Side-chain swaps in a minibinder against a DUF116 protein

The target was a DUF116 domain-containing protein from a Euryarchaeota archaeon, and the sequence used may represent one domain of it. All structures and binding outcomes described here came from computational prediction, and none was measured.

Target sequence: MEDLIEKVMKFGVDFGTRAAVKSVLSKLNADVDRADEVYVKIKNRLNMRAFTRVPYKDRVIFLPHCMRSSEKCQAEFGSDGYDCVHCGCCNISEIVIEAKRLGYRVHVVPGGSMVFKIWNRNPPKAALGVACYFELSEALEKIGHMGVPAVGVPLDRDGCKDTLVNVNEVLRVMRK

Starting binder, 63 residues: NPSSKFDRLLNVFESMFDYLDENDDDFTFDEVEDRFKEEARENGFDDEDEFEALFALFLVLLN

Backbone model:
């Protein structure tokens, strides 16, 4: 039974830490559907101190395109994502304004592939992401392997458009 | 009480992180394991197989 810890650690190396979390939650007869939530909550706890120590000007925030107003948003899409025009039609405007005031780099992106394209052009020293738990857990795992502190704030609901987030929680984490 | 196991699991981890934060460094593996066992028992993870699974999860997440 000493081997269980070794097996789980090896499984995490072979298939990823997130897959190991699901496997162990299943063994515990716990809600496997919440595996990404466990991962994100714990990684946030582990990364928050290091994240806080990075000056705002060296941080990036990634916001999901699905928070955009699907009917009203006039943002143009480019190599750096959607360029918010601060129209106030969705929560992105408030978050972008405050992030820029503090000194963050800000990107509104359609998904993880653009996150890493932007990242590779100009790697930040810390990152804040807003996304669903699945996307956050995937991104946190990848960014963690790069040695950069990252934290995430989950969306209030899953969806392809017009999703919501606890704006006050984003602002709270952003201001740390 | 249907989500209680999940909440108890998170409480074990949060208590462990509080413990590790208070003392900052210099824990041996055995000290971490012993404290984790205390926290697990206090949260209703009394079975040895459950404990080992929960501790393995904790260690994986630390990496």
């Amino acid at each position: 039974m000493e081997d269980l810890i070794e097996k789980v650690m090896k499984f995490g190396v072979d298939f990823g830490t997130r897959a190991a979390v699901k496997s162990v939650l299943s063994k515990l007869n716990a809600d496997v559907d919440r595996a990404d939530e466990v991962y994100v909550k714990i990684k946030n706890r582990l990364n928050m101190r290091a994240f806080t120590r990075v000056p705002y000007k060296d941080r990036v925030i990634f916001l999901p395109h699905c928070m955009r107003s699907s009917e009203k948003c006039q943002a143009e899409f480019g190599s750096d994502g959607y360029d918010c025009v601060h129209c106030g039609c969705c929560n992105i405007s408030e978050i972008v304004i405050e992030a820029k005031r503090l000194g963050y780099r800000v990107h509104v992106v359609p998904g993880g592939s653009m996150v890493f394209k932007i990242w590779n052009r100009n790697p930040p020293k810390a990152a804040l992401g807003v996304a669903c738990y699945f996307e956050l857990s995937e991104a946190l795992e990848k960014i963690g392997h790069m040695g950069v502190p990252a934290v995430g704030v989950p969306l209030d609901r899953d969806g392809c458009k017009d999703t919501l987030v606890n704006v006050n929680e984003v602002l709270r984490v952003m201001r740390k | 009480n249907p989500s209680s196991k999940f909440d108890r699991l998170l409480n074990v981890f949060e208590s462990m992180f509080d413990y590790l934060d208070e003392n900052d460094d210099d824990f041996t593996f055995d000290e971490v394991e012993d404290r984790f066992k205390e926290e697990a028992r206090e949260n209703g993870f009394d079975d040895e197989d459950e404990f080992e699974a929960l501790f393995a999860l904790f260690l994986v997440l630390l990496n």

The site lay in the target's mostly helical N-terminal region. It included nonpolar residues such as I5, V8, V21, V24, L28, V38, I42 and L46, along with the basic residues K27, R34, R45 and R49. The binder met it with helices 1 and 3. Each design was made from the best one so far, the incumbent, and compared with it.

The first design carried A56G in binder helix 3, where alanine had packed against target I5 and V8. The swap was predicted to diminish binding. No reliable bound arrangement emerged, so new contacts could not be read. Glycine removes the methyl group and makes a helix more flexible, and either may have been costly in this background.

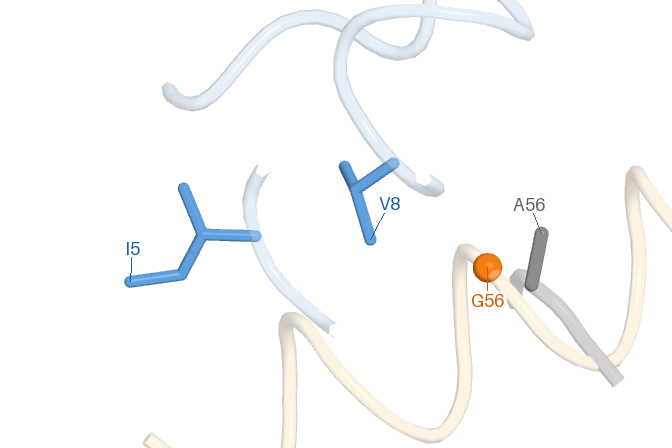
A56G near target I5 and V8, with the old side chain in gray, the new one in orange and target residues in blue. Here and below, any dashes link polar atoms that lie close in one sampled model; the text counts only contacts that most of the models share.

A56H replaced the same alanine, beside target I5 and V8, with an imidazole ring. This design was expected to be a weaker binder, and the starting design remained the incumbent. Again the binder could not be placed with confidence. Histidine is larger and more polar than alanine, and probably fitted poorly against two aliphatic side chains.

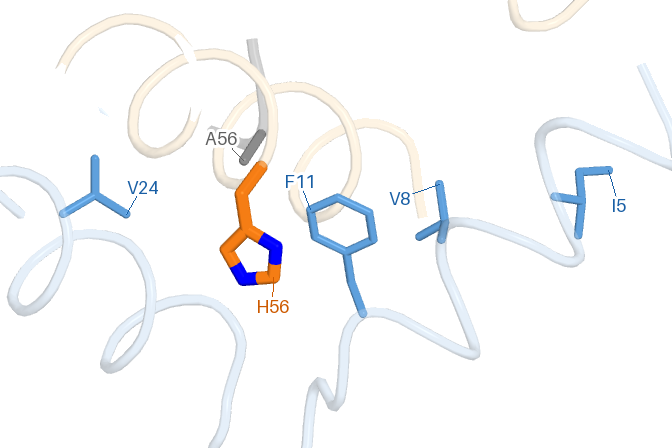
A56H with target I5, V8, F11 and V24.

L61F changed a helix 3 leucine that had rested on target Y39 and I42 and made a backbone hydrogen bond with K43. It was predicted to boost binding greatly and became the incumbent. The phenylalanine lost that hydrogen bond but packed against target T17, V21, Y39, I42, K43 and L46. Elsewhere, binder L10, L54 and L57 picked up target K41, L28 and A20, respectively, while binder K5 lost A30 and L9 lost V38. The ring likely filled a largely nonpolar space between target helices that leucine had only partly occupied.

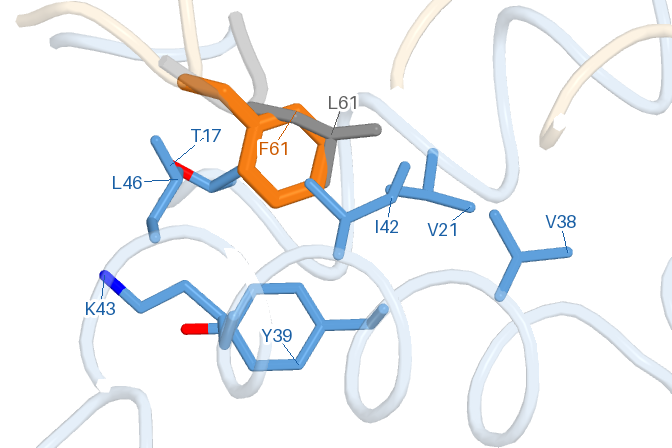
L61F among target T17, V21, Y39, I42, K43 and L46.

In helix 1, D18W replaced an aspartate that had formed a salt bridge with target R45. The result was expected to be a much weaker binder. Tryptophan made no consistent contact with the target, and the bridge from binder D21 to R45 also disappeared. The bulky ring apparently offered the arginine no substitute for a carboxylate and may have disturbed the neighboring pair.

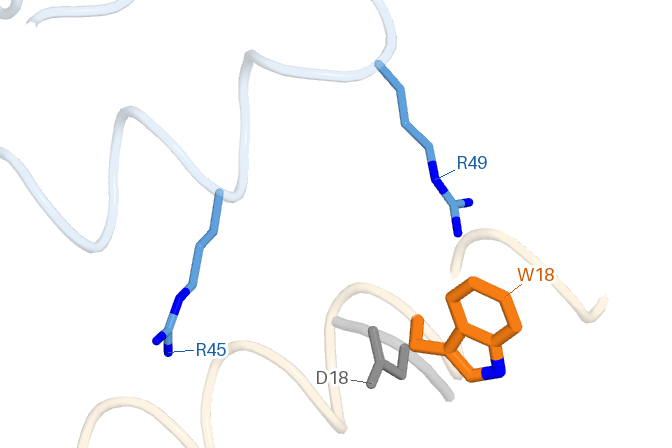
D18W with target R45 and R49.

L57R put a positive charge in helix 3, where leucine had lain against target A20, V21 and V24. A large drop in binding was predicted, with no dependable placement of the binder. Those three target side chains cannot pair with a charge, so burying arginine among them was probably unfavorable.

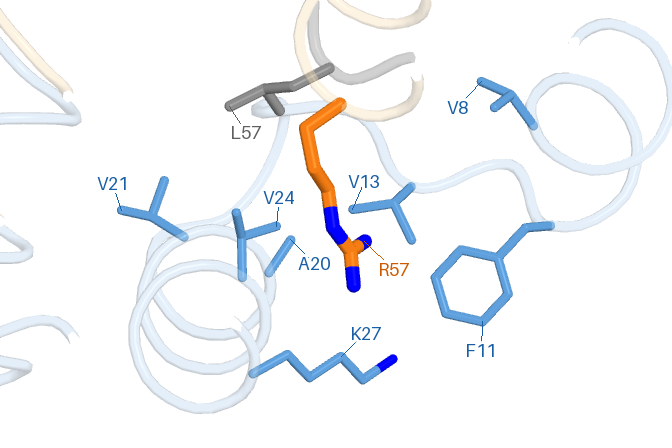
L57R near target A20, V21, V24 and K27.

F17W enlarged a helix 1 ring that had packed on target I42, R45 and L46. This swap was predicted to diminish binding sharply. The complex was too uncertain to show new contacts, but the wider indole, with its polar NH, may not have suited the space that phenylalanine occupied.

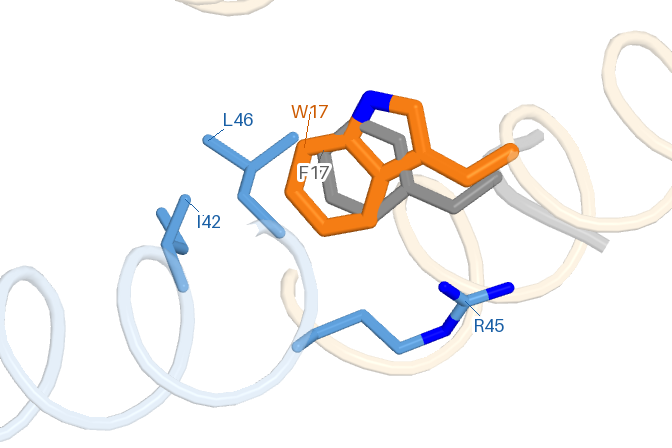
F17W with target I42, R45 and L46.

F61W made the same exchange in helix 3, at the phenylalanine surrounded by target T17, V21, Y39, I42, K43 and L46. The design was expected to be a far weaker binder and had no convincing bound position. Taken with the leucine result, this suggested a pocket of limited size, filled well by one ring and overfilled by two.

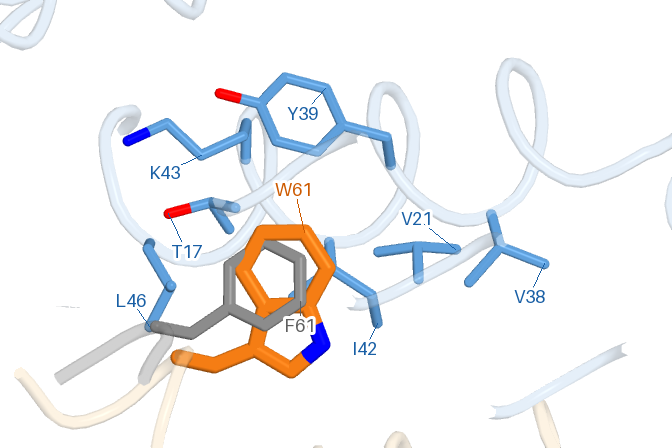
F61W among target T17, V21, Y39, I42, K43 and L46.

Another design combined F17E and L57Q. Binder F17 had touched target I42, R45 and L46, and binder L57 had touched A20, V21 and V24. Together the swaps were predicted to diminish binding severely, and no trustworthy complex was obtained. Both put polar groups against largely nonpolar surface, a plausible cause, although their separate effects could not be told apart.

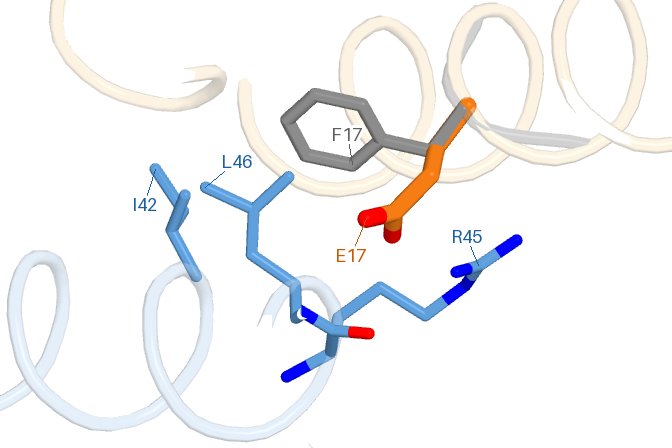
F17E, with the variant laid onto the earlier design's pose, beside target I42, R45 and L46.

D18N turned the aspartate paired with target R45 into a neutral amide. Predicted binding was essentially unchanged, and the incumbent was kept. Asparagine hydrogen-bonded to R45, which suggested that a well-placed polar partner could serve here without a full charge.

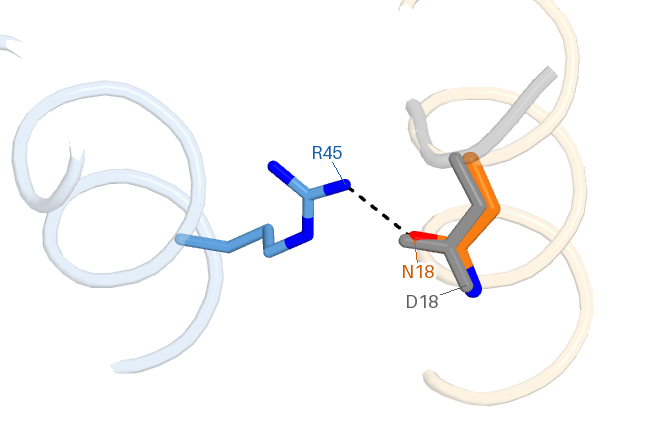
D18N beside target R45.

D18A cut that same partner of target R45 back to a methyl group. A weaker binder was expected from this swap. Alanine only grazed the arginine and had no side-chain oxygen to accept a hydrogen bond, which probably explained why it fared worse than asparagine.

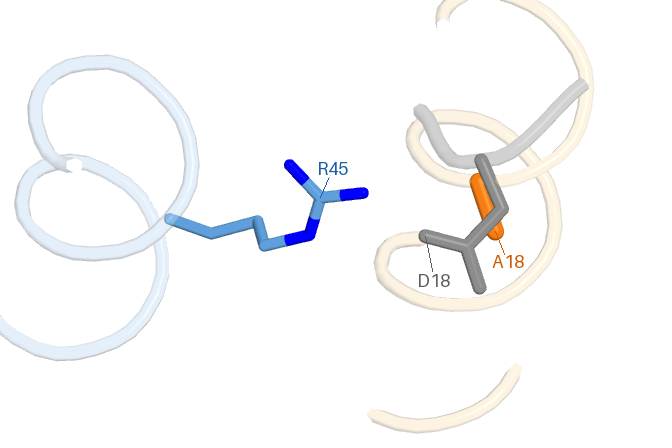
D18A beside target R45.

D18S was then paired with A56E, changing both the salt bridge to target R45 and the alanine against target I5 and V8. The pair was predicted to diminish binding greatly. The binder shifted, with S18 scarcely reaching R45 and E56 only brushing target K27. Binder A53 gained K27, but L59 lost target M9, and V60 lost both V8 and M9. Serine may have been too short and glutamate ill suited to the nonpolar patch, but neither swap was tested alone.

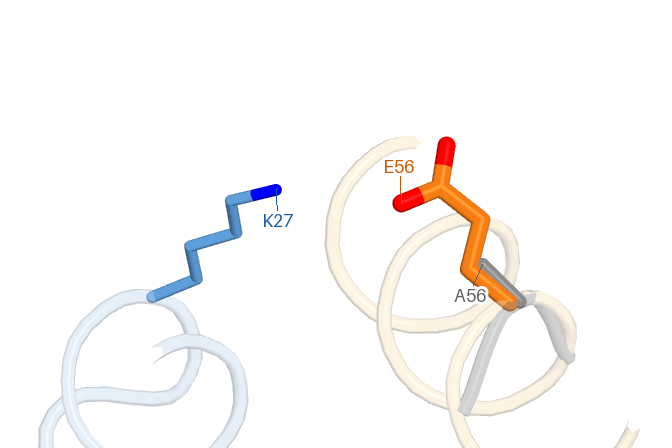
A56E near target K27, with the old binder laid onto the new pose.

F17Y added a hydroxyl to the ring lying on target I42, R45 and L46. The design was expected to be a much weaker binder. Tyrosine touched the same three residues, so the contacts did not explain the loss. A hydroxyl buried without a partner was one possibility, consistent with the poor showing of the other more polar replacements here.

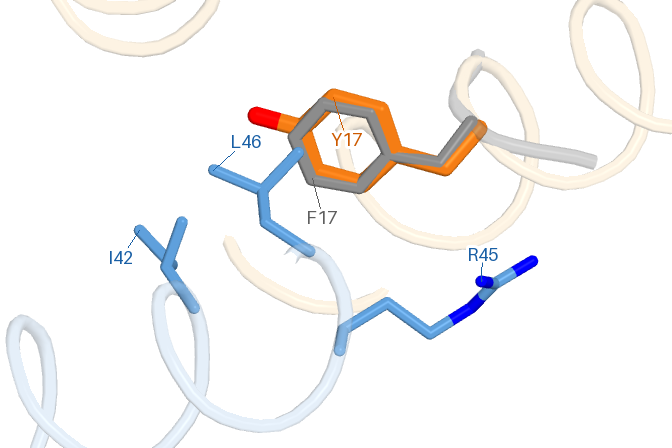
F17Y with target I42, R45 and L46.

E50D and A56G were made together in helix 3, where glutamate had packed on target L28 and alanine on target I5 and V8. This combination was predicted to boost binding, and both swaps entered the incumbent. D50 kept L28 and formed a salt bridge with target K27, while G56 made only glancing contact with I5, V8 and M9. Binder E52 gained target I5, and A53 gained V24. The smaller residues may have let the helix settle differently. A56G alone had been unfavorable, but that was before L61F, and E50D was never tested alone, so neither swap could be given the credit.

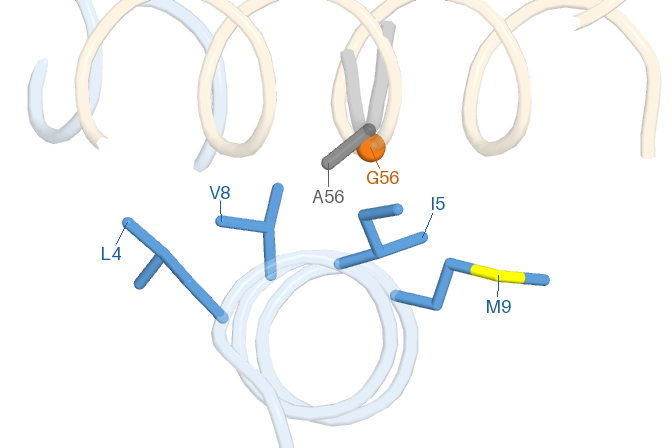
A56G with target L4, I5, V8 and M9.

M16S changed a helix 1 methionine that had no regular contact with the target. It was predicted to leave binding about the same and was not carried forward. Serine also stayed clear of the target, so the position appeared to contribute little to the interface.

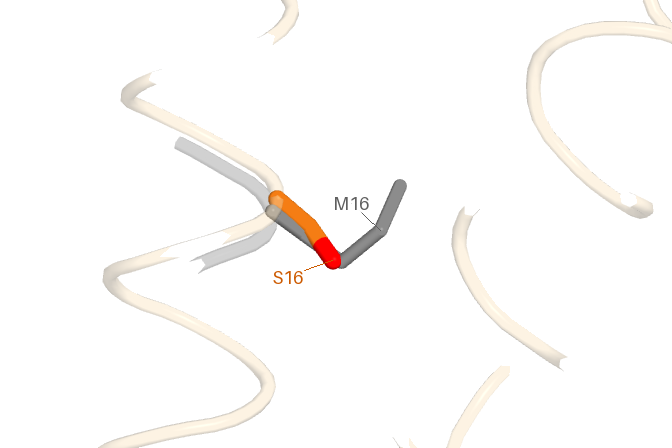
M16S, with no target residue close enough to be drawn.

E52F placed an aromatic ring in helix 3, where glutamate had packed against target L4 and I5. Binding was predicted to diminish. Phenylalanine kept I5 but lost L4. The flexible glutamate may have followed this edge of the site better than a rigid ring could, even though the neighboring target residues were nonpolar.

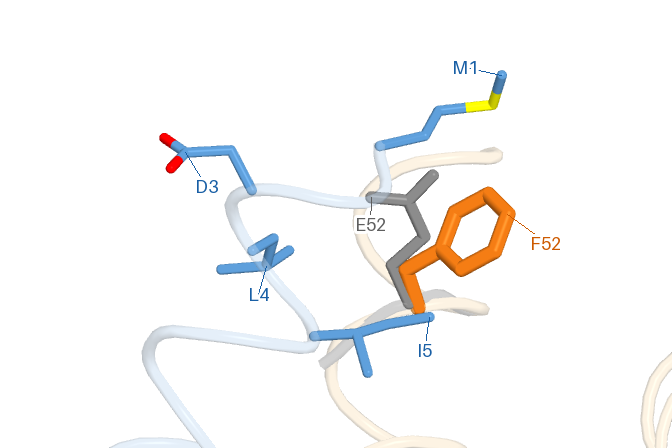
E52F with target M1, D3, L4 and I5.

F6V shrank a residue near the start of helix 1 that had packed on target R34, E37 and V38. The design was expected to be a stronger binder and became the incumbent. Valine packed on target D31 and R34. Binder P2 gained a backbone-to-backbone hydrogen bond with D31, and S3 gained hydrogen bonds with R34, one involving backbone, although binder A53 lost target V24. Removing the ring probably let the binder's N-terminus approach the target loop closely enough to form these bonds.

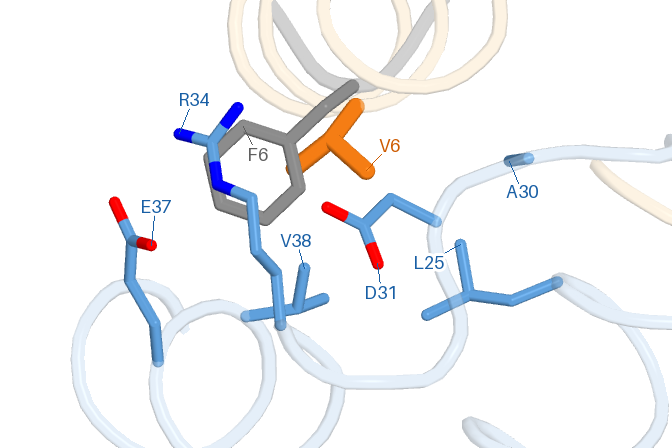
F6V near target D31, R34, E37 and V38.

D50Y replaced the helix 3 aspartate, which in this incumbent packed on target L28 but no longer showed the salt bridge to K27. The design was expected to bind about as well as the incumbent and was not adopted. Tyrosine also packed on L28, and binder A53 regained target V24. The position seemed tolerant, with no apparent need for a negative charge in this background.

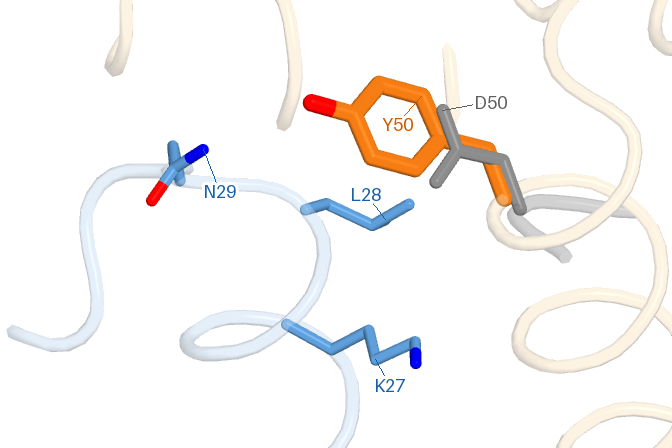
D50Y with target K27, L28 and N29.

The best design overall carried F6V, E50D, A56G and L61F. It was expected to be a far stronger binder than the starting design, and its interface was predicted with confidence.

Final binder sequence: NPSSKVDRLLNVFESMFDYLDENDDDFTFDEVEDRFKEEARENGFDDEDDFEALFGLFLVFLN

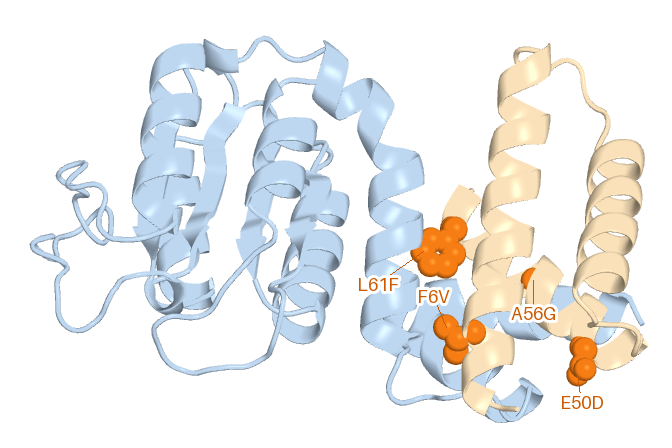
The whole final complex, with the target in pale blue, the binder in pale orange and the side chains that differ from the start as orange spheres.

For this target, the predictions favored a closely fitted nonpolar core. Binder positions 17 and 61 did best with phenylalanine, the first against target I42, R45 and L46 and the second in the pocket bounded by T17, V21, Y39, I42, K43 and L46. Leucine suited binder position 57, over target A20, V21 and V24. Binder L10, F13, F55 and V60 extended the packing, though they were never varied.

Around that core, the predictions favored aspartate or asparagine at binder position 18 to engage target R45, alongside the untested salt bridges from binder E14 and D21. Valine was preferred to phenylalanine at position 6, near the target's D31 to R34 loop, and glutamate to phenylalanine at 52. Position 56 favored a very small residue, with glycine succeeding only alongside D50 and F61, while 16 and 50 allowed some variation. The changes to avoid, by these predictions, were tryptophan at 17, 18 or 61, tyrosine at 17, loss of the hydrogen-bond acceptor at 18, and charged or bulky polar side chains at 56 and 57.